Editing a nanobody against a fungal Tudor domain

The target is a hypervirulence-associated Tudor domain protein from the fungal family Pleosporaceae, possibly just one domain of it.

Target sequence: MARPKTPVNAKAQSKYAKGDRVWVFYDVEWELGTVNGPGGSSESSGRYEVARDADKPNPLVFDTSNIRKK

Starting nanobody, the binder: QVQLQESGGGLVQAGGSLRLSCAASGRTFRINAMGWFRQAPGKEREFVAAINFITNRTYDADSVKGRFAISRDNAKNTVYLQMNSLKPEDTAVYYCAASLVFFVSPKEKYYDYWGQGTQVTVSS

The site spans target strand residues Phe25, Arg47 and Leu60 to Asp63, with neighbouring loops that include Tyr26, Asp27, Ser65 and Asn66. The binder meets it mainly through its CDR2 and CDR3 loops. Numbering is sequential along each chain, not by an antibody scheme.

Every structure and effect on binding here comes from computation, not experiment. Each mutant is made from, and compared with, the best design so far, and edits are always to the binder.

1. Q: What do Thr55Arg in CDR2, with Phe103Gln and Lys109Ser in CDR3, do? A: Predicted affinity falls sharply. Binder Thr55 and Phe103 only graze the target, while Lys109 bonds to target Arg47 and Asp63. The mutant has no reliable modelled pose, so the cause cannot be traced.

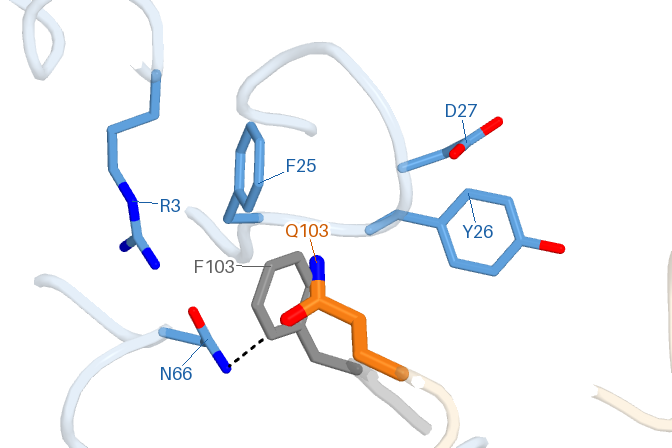
Phe103Gln near target Phe25 and Asn66, with the old side chain gray, the new one orange and target residues blue. These views use one predicted model apiece and draw its polar contacts as dashes; a bond that most other predictions lack is treated as absent in the text.

2. Q: How about Ile54Asn in CDR2 with Val104Thr in CDR3? A: Computed binding goes down. Binder Asn54 now rests against target Leu60, and Thr104 against target Phe25 and Asp27. However, binder Lys109 loses its salt bridge to target Asp63, and burying polar groups may also carry a cost.

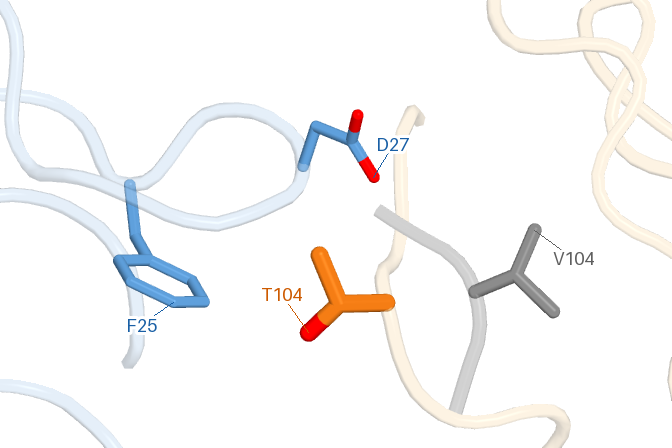
Val104Thr beside target Phe25 and Asp27.

3. Q: What follows from Ile54Thr and Lys109Gly? A: Predicted affinity drops a long way. The edits remove binder Ile54's light touch on target Tyr26 and Lys109's charge. Glycine might loosen CDR3, but without a trustworthy pose that is a guess.

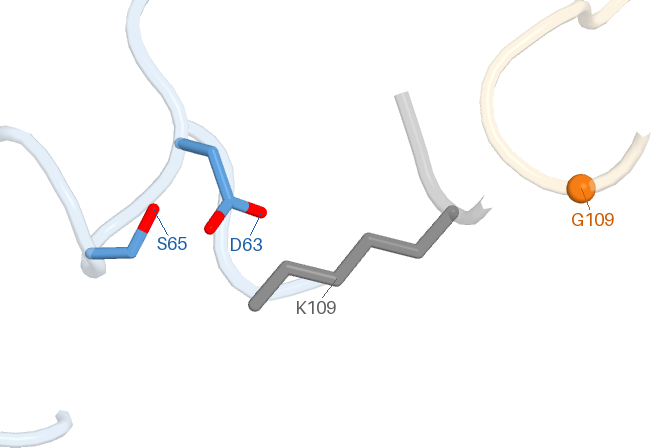
Lys109Gly near target Asp63 and Ser65.

4. Q: What happens with Phe102His and Ser105Glu, both in CDR3? A: Predicted affinity rises, and this becomes the best design so far. Like phenylalanine, binder His102 nestles against target Tyr26, Leu60 and Phe62 and pairs backbone to backbone with target Val61. Its polar ring adds a hydrogen bond to the Tyr26 backbone. Binder Glu105 forms a salt bridge with target Arg3, where serine had no steady partner. Either edit could be responsible.

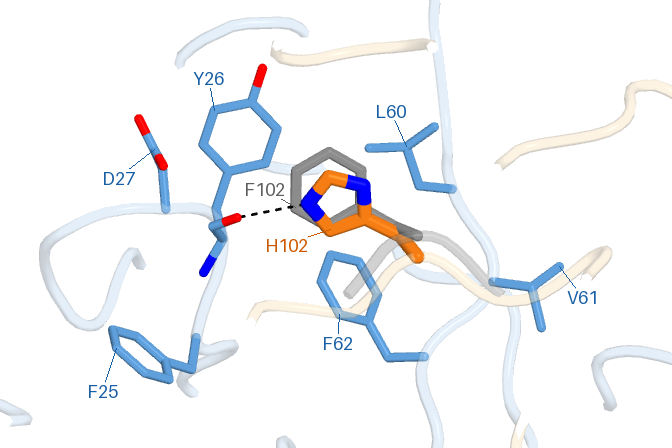
Phe102His among target Tyr26, Leu60, Val61 and Phe62.

5. Q: And Ile54Arg with His102Tyr? A: Computed binding goes down steeply. Binder Tyr102 keeps histidine's contacts, but Arg54 only brushes target Leu60, where isoleucine now sits against both Tyr26 and Leu60. Binder Thr55 also leaves target Asp27. A long, charged side chain may fit this greasy patch poorly.

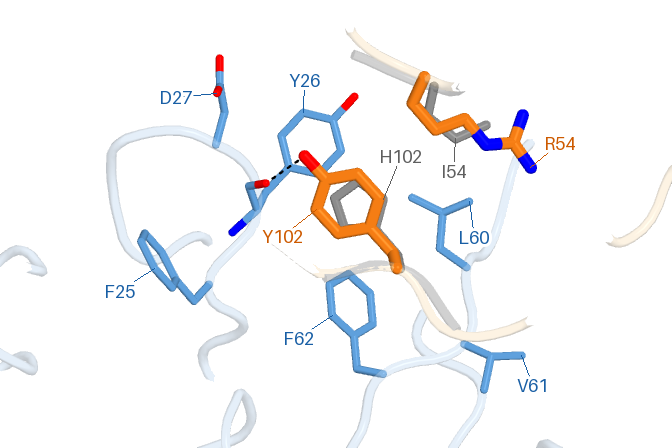
His102Tyr and Ile54Arg around target Tyr26, Leu60 and Phe62.

6. Q: What do His102Ser and Val104Asn do? A: The result is a large fall in predicted affinity. Binder Asn104 keeps valine's contacts with target Phe25 and Asp27. Ser102 loses both target Leu60 and the hydrogen bond to target Tyr26, suggesting it is too small to fill the ring's space.

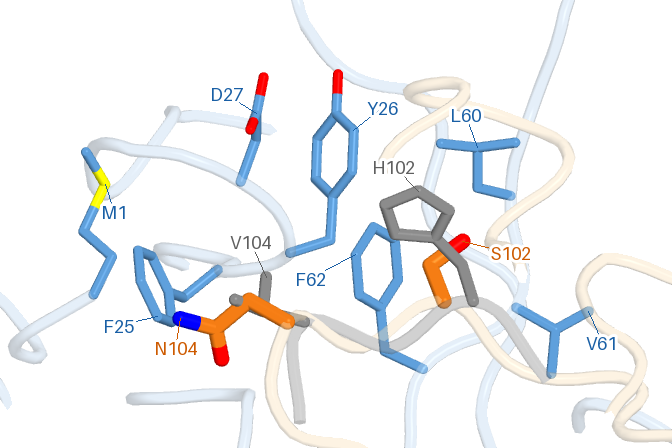
His102Ser and Val104Asn near target Phe25, Tyr26 and Leu60.

7. Q: How do Thr55Tyr and His102Val fare? A: Predicted affinity falls heavily. Binder Tyr55 gains packing on target Tyr26 and a hydrogen bond to the target Asp27 backbone. But Val102 loses Tyr26 altogether, and binder Ile54 slips off target Leu60. The CDR2 gains apparently cannot offset these losses.

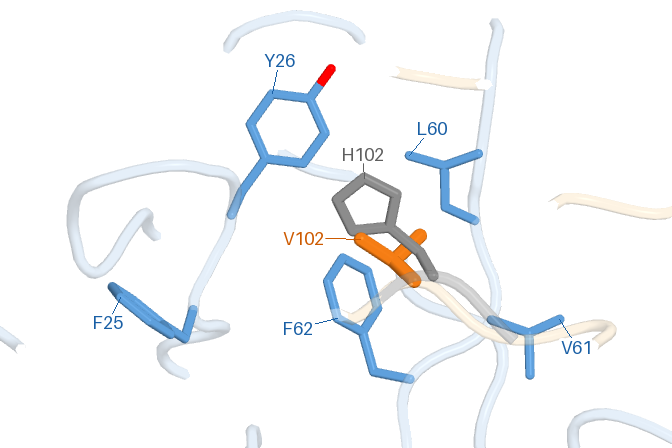
His102Val among target Tyr26, Leu60 and Phe62.

8. Q: What about Leu100Ile and Phe103Leu in CDR3? A: Computed binding holds about level, and the edits are not kept. Binder Ile100 skims target Gly39 and Arg47 as well as Val61, while Leu103 gives up a faint contact with target Asn66. Both swaps are conservative and peripheral, which may explain the tolerance.

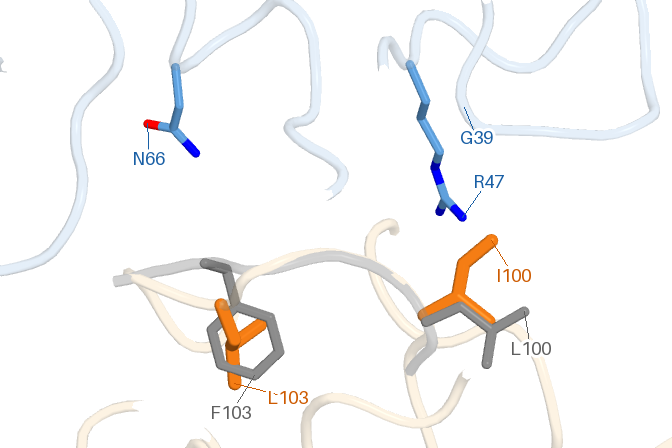
Leu100Ile and Phe103Leu with target Gly39, Arg47 and Asn66.

9. Q: What comes of His102Phe and Glu105Pro? A: Predicted affinity falls. Binder Phe102 preserves the packing, but its ring cannot hydrogen-bond to the target Tyr26 backbone. Pro105 loses the salt bridge to target Arg3. Both polar gains of mutant 4 vanish together, so their shares remain unknown.

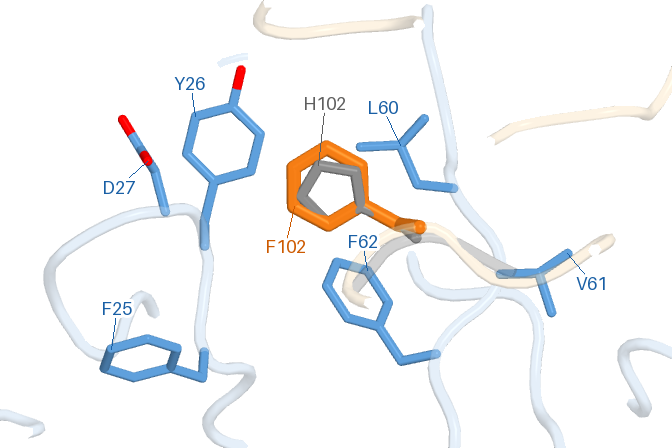
His102Phe among target Tyr26, Leu60 and Phe62.

10. Q: What do Asn56Gly in CDR2 and Lys109Glu do? A: Predicted affinity is essentially unchanged, and neither edit is carried forward. Binder position 56 has no steady contact either way. Glu109 gives up lysine's bonds to target Arg47 and Asp63, so losing those alone is unlikely to explain mutants 1 and 3.

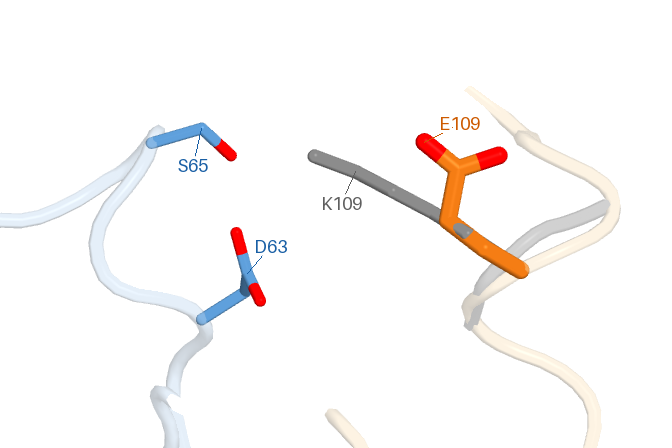
Lys109Glu near target Asp63 and Ser65.

11. Q: How about Thr55Ile and Arg57Asn, both in CDR2? A: Computed binding stays about the same, so the best design so far stands. Binder Asn57 loses arginine's salt bridge to target Asp27, while Ile55 extends its packing from Asp27 to target Tyr26. The effects may cancel, or both may be small.

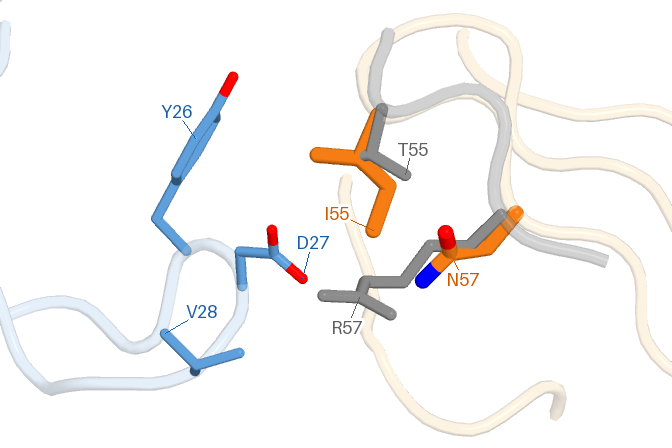
Thr55Ile and Arg57Asn beside target Tyr26 and Asp27.

12. Q: What happens with Arg30Ser in CDR1 and His102Tyr? A: Down goes computed binding. Binder Ser30 loses a glancing contact with target Pro59, and Tyr102 bonds to the backbone of target Asp27 instead of Tyr26. Binder Ile54, Thr55 and Arg57 all lose contacts with that loop, so the longer ring may be displacing CDR2.

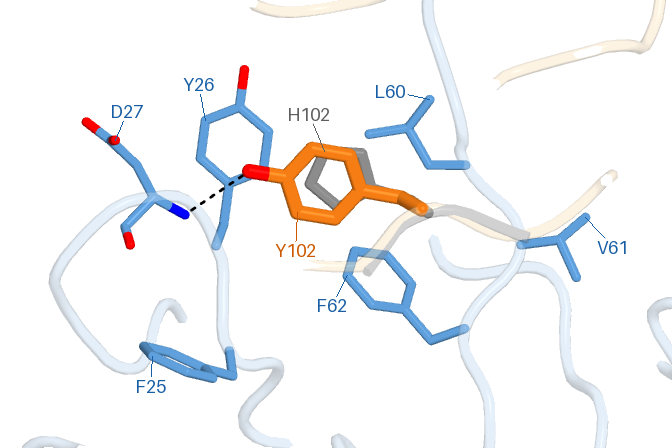
His102Tyr among target Tyr26, Asp27 and Phe62.

13. Q: And Arg30Glu with Asp112Leu in CDR3? A: Predicted affinity falls a great deal. Binder Leu112 cannot replace aspartate's salt bridge to target Arg47, the likelier cause. Glu30 also leaves target Pro59 and reverses a charge, which may contribute.

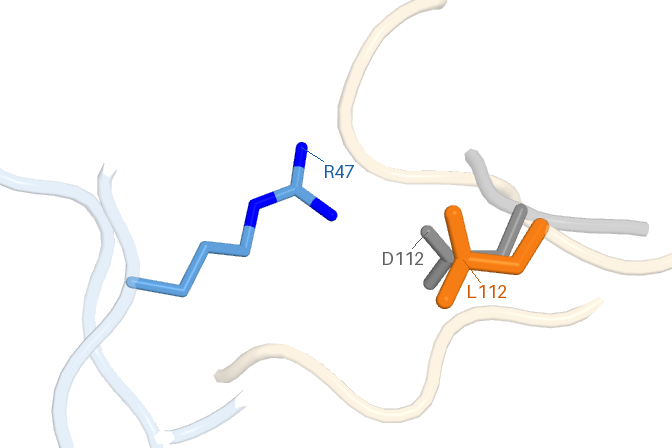
Asp112Leu beside target Arg47.

14. Q: What do Leu100Arg and Phe103Leu do? A: Computed binding goes up, making this the best design so far. Mutant 8 differs only in having isoleucine at binder position 100, which points to the arginine. Yet Arg100 merely skims target Gly39, Arg47 and Val61, as isoleucine does, and Leu103 has no steady partner. Binder Val104 shifts from target Asp27 to Tyr26, but the contacts offer no clear explanation.

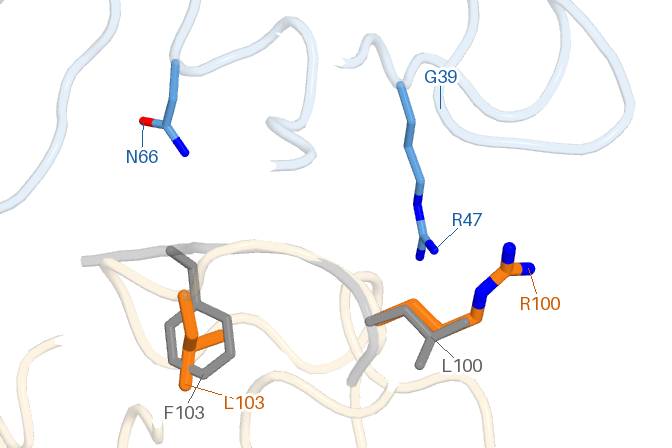
Leu100Arg and Phe103Leu with target Gly39, Arg47 and Asn66.

15. Q: What follows from Ile54Asn, Leu103Phe and Val104Thr? A: Predicted affinity rises, and these edits join the best design so far. Binder Asn54 stays against target Leu60 and makes a backbone hydrogen bond with target Tyr26. Thr104, valine's polar look-alike, keeps target Phe25 and hydrogen-bonds to target Asn66. Phe103 makes no steady contact. Binder Tyr110 gains a bond to target Asp63, while the Glu105 and Lys109 salt bridges disappear. Asn54 and Thr104 lack those hydrogen bonds in mutant 2, so their value seems to depend on the surrounding residues.

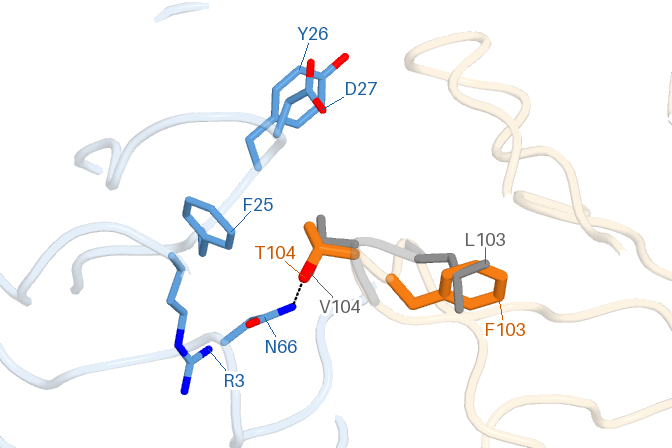
Val104Thr and Leu103Phe near target Phe25 and Asn66.

16. Q: How do Arg30Ser, Arg100Leu and His102Tyr fare? A: Computed binding goes down sharply. Binder Ser30 and Leu100 shed light contacts, and Tyr102 again bonds to target Asp27 rather than Tyr26. The hydrogen bonds just gained by binder Asn54, Thr104 and Tyr110 all go, which apparently outweighs extra packing by Val101.

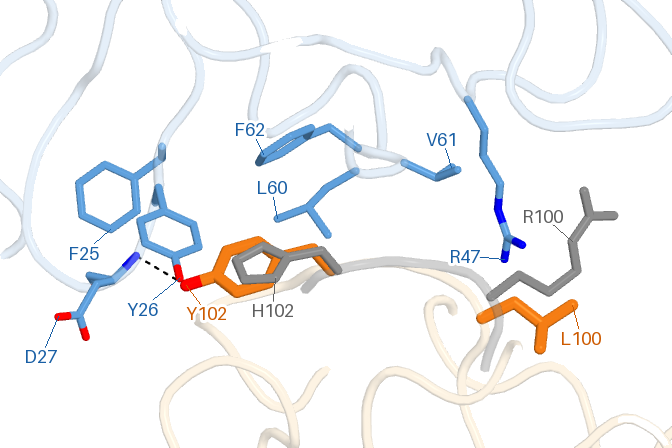
His102Tyr and Arg100Leu with target Tyr26, Asp27 and Arg47.

17. Q: What about Arg30Thr with Tyr110Trp in CDR3? A: Predicted affinity falls. Binder Trp110 still lies against target Asp63 but, lacking tyrosine's hydroxyl, loses the hydrogen bonds to Asp63 and target Ser65. Binder Arg100 bonds to the target Gly39 backbone but nears the like charge of target Arg47, and Thr30 loses arginine's faint contacts. Any of these could matter.

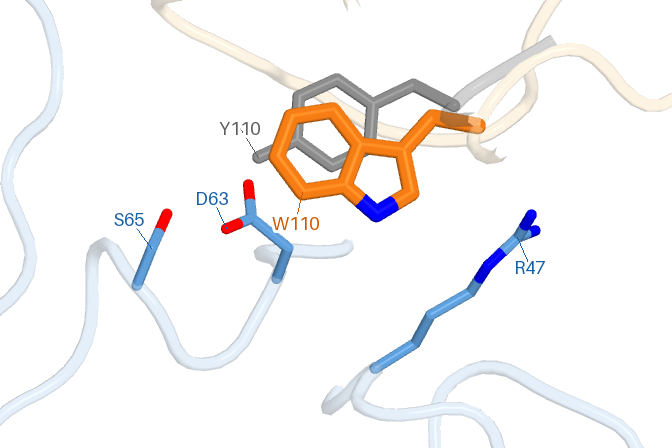
Tyr110Trp near target Asp63 and Ser65.

The overall best is mutant 15, carrying Ile54Asn, Leu100Arg, Phe102His, Val104Thr and Ser105Glu. Its modelled interface is confident, and its predicted affinity is far above the start's.

Final sequence: QVQLQESGGGLVQAGGSLRLSCAASGRTFRINAMGWFRQAPGKEREFVAAINFNTNRTYDADSVKGRFAISRDNAKNTVYLQMNSLKPEDTAVYYCAASRVHFTEPKEKYYDYWGQGTQVTVSS

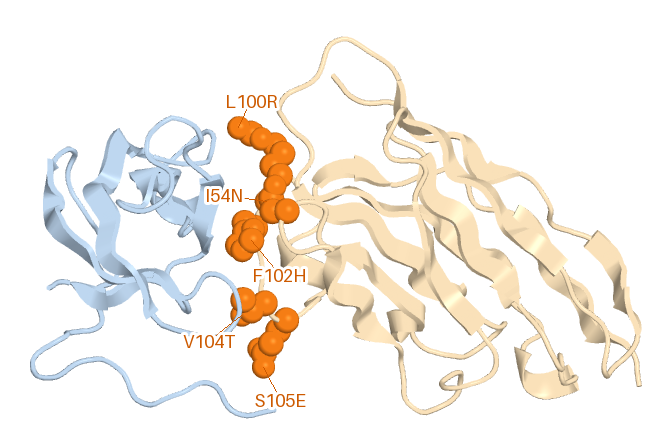
The final complex, with the target pale blue, the binder pale orange and side chains that differ from the start as orange spheres.

So what does this target want? The predictions favor a compact, hydrogen-bonding ring, histidine, at binder position 102, set against target Tyr26, Leu60 and Phe62 with its backbone paired to target Val61. Around it they favor small polar side chains that also pack: binder Asn54 at target Tyr26 and Leu60, and Thr104 at target Phe25 and Asn66.

Target Arg47 is served by an acid at binder position 112 and by hydrophobic Val101, and target Asp63 and Ser65 by binder Tyr110's hydroxyl. Binder Thr55 and Arg57 cover target Asp27, though that pair tolerates change. Arginine is favored at binder position 100 for unclear reasons.

The predictions argue against replacing binder His102, Tyr110, Asp112 or Arg30, and against arginine at 54. Each of those edits comes with others, so they are cautions rather than isolated effects.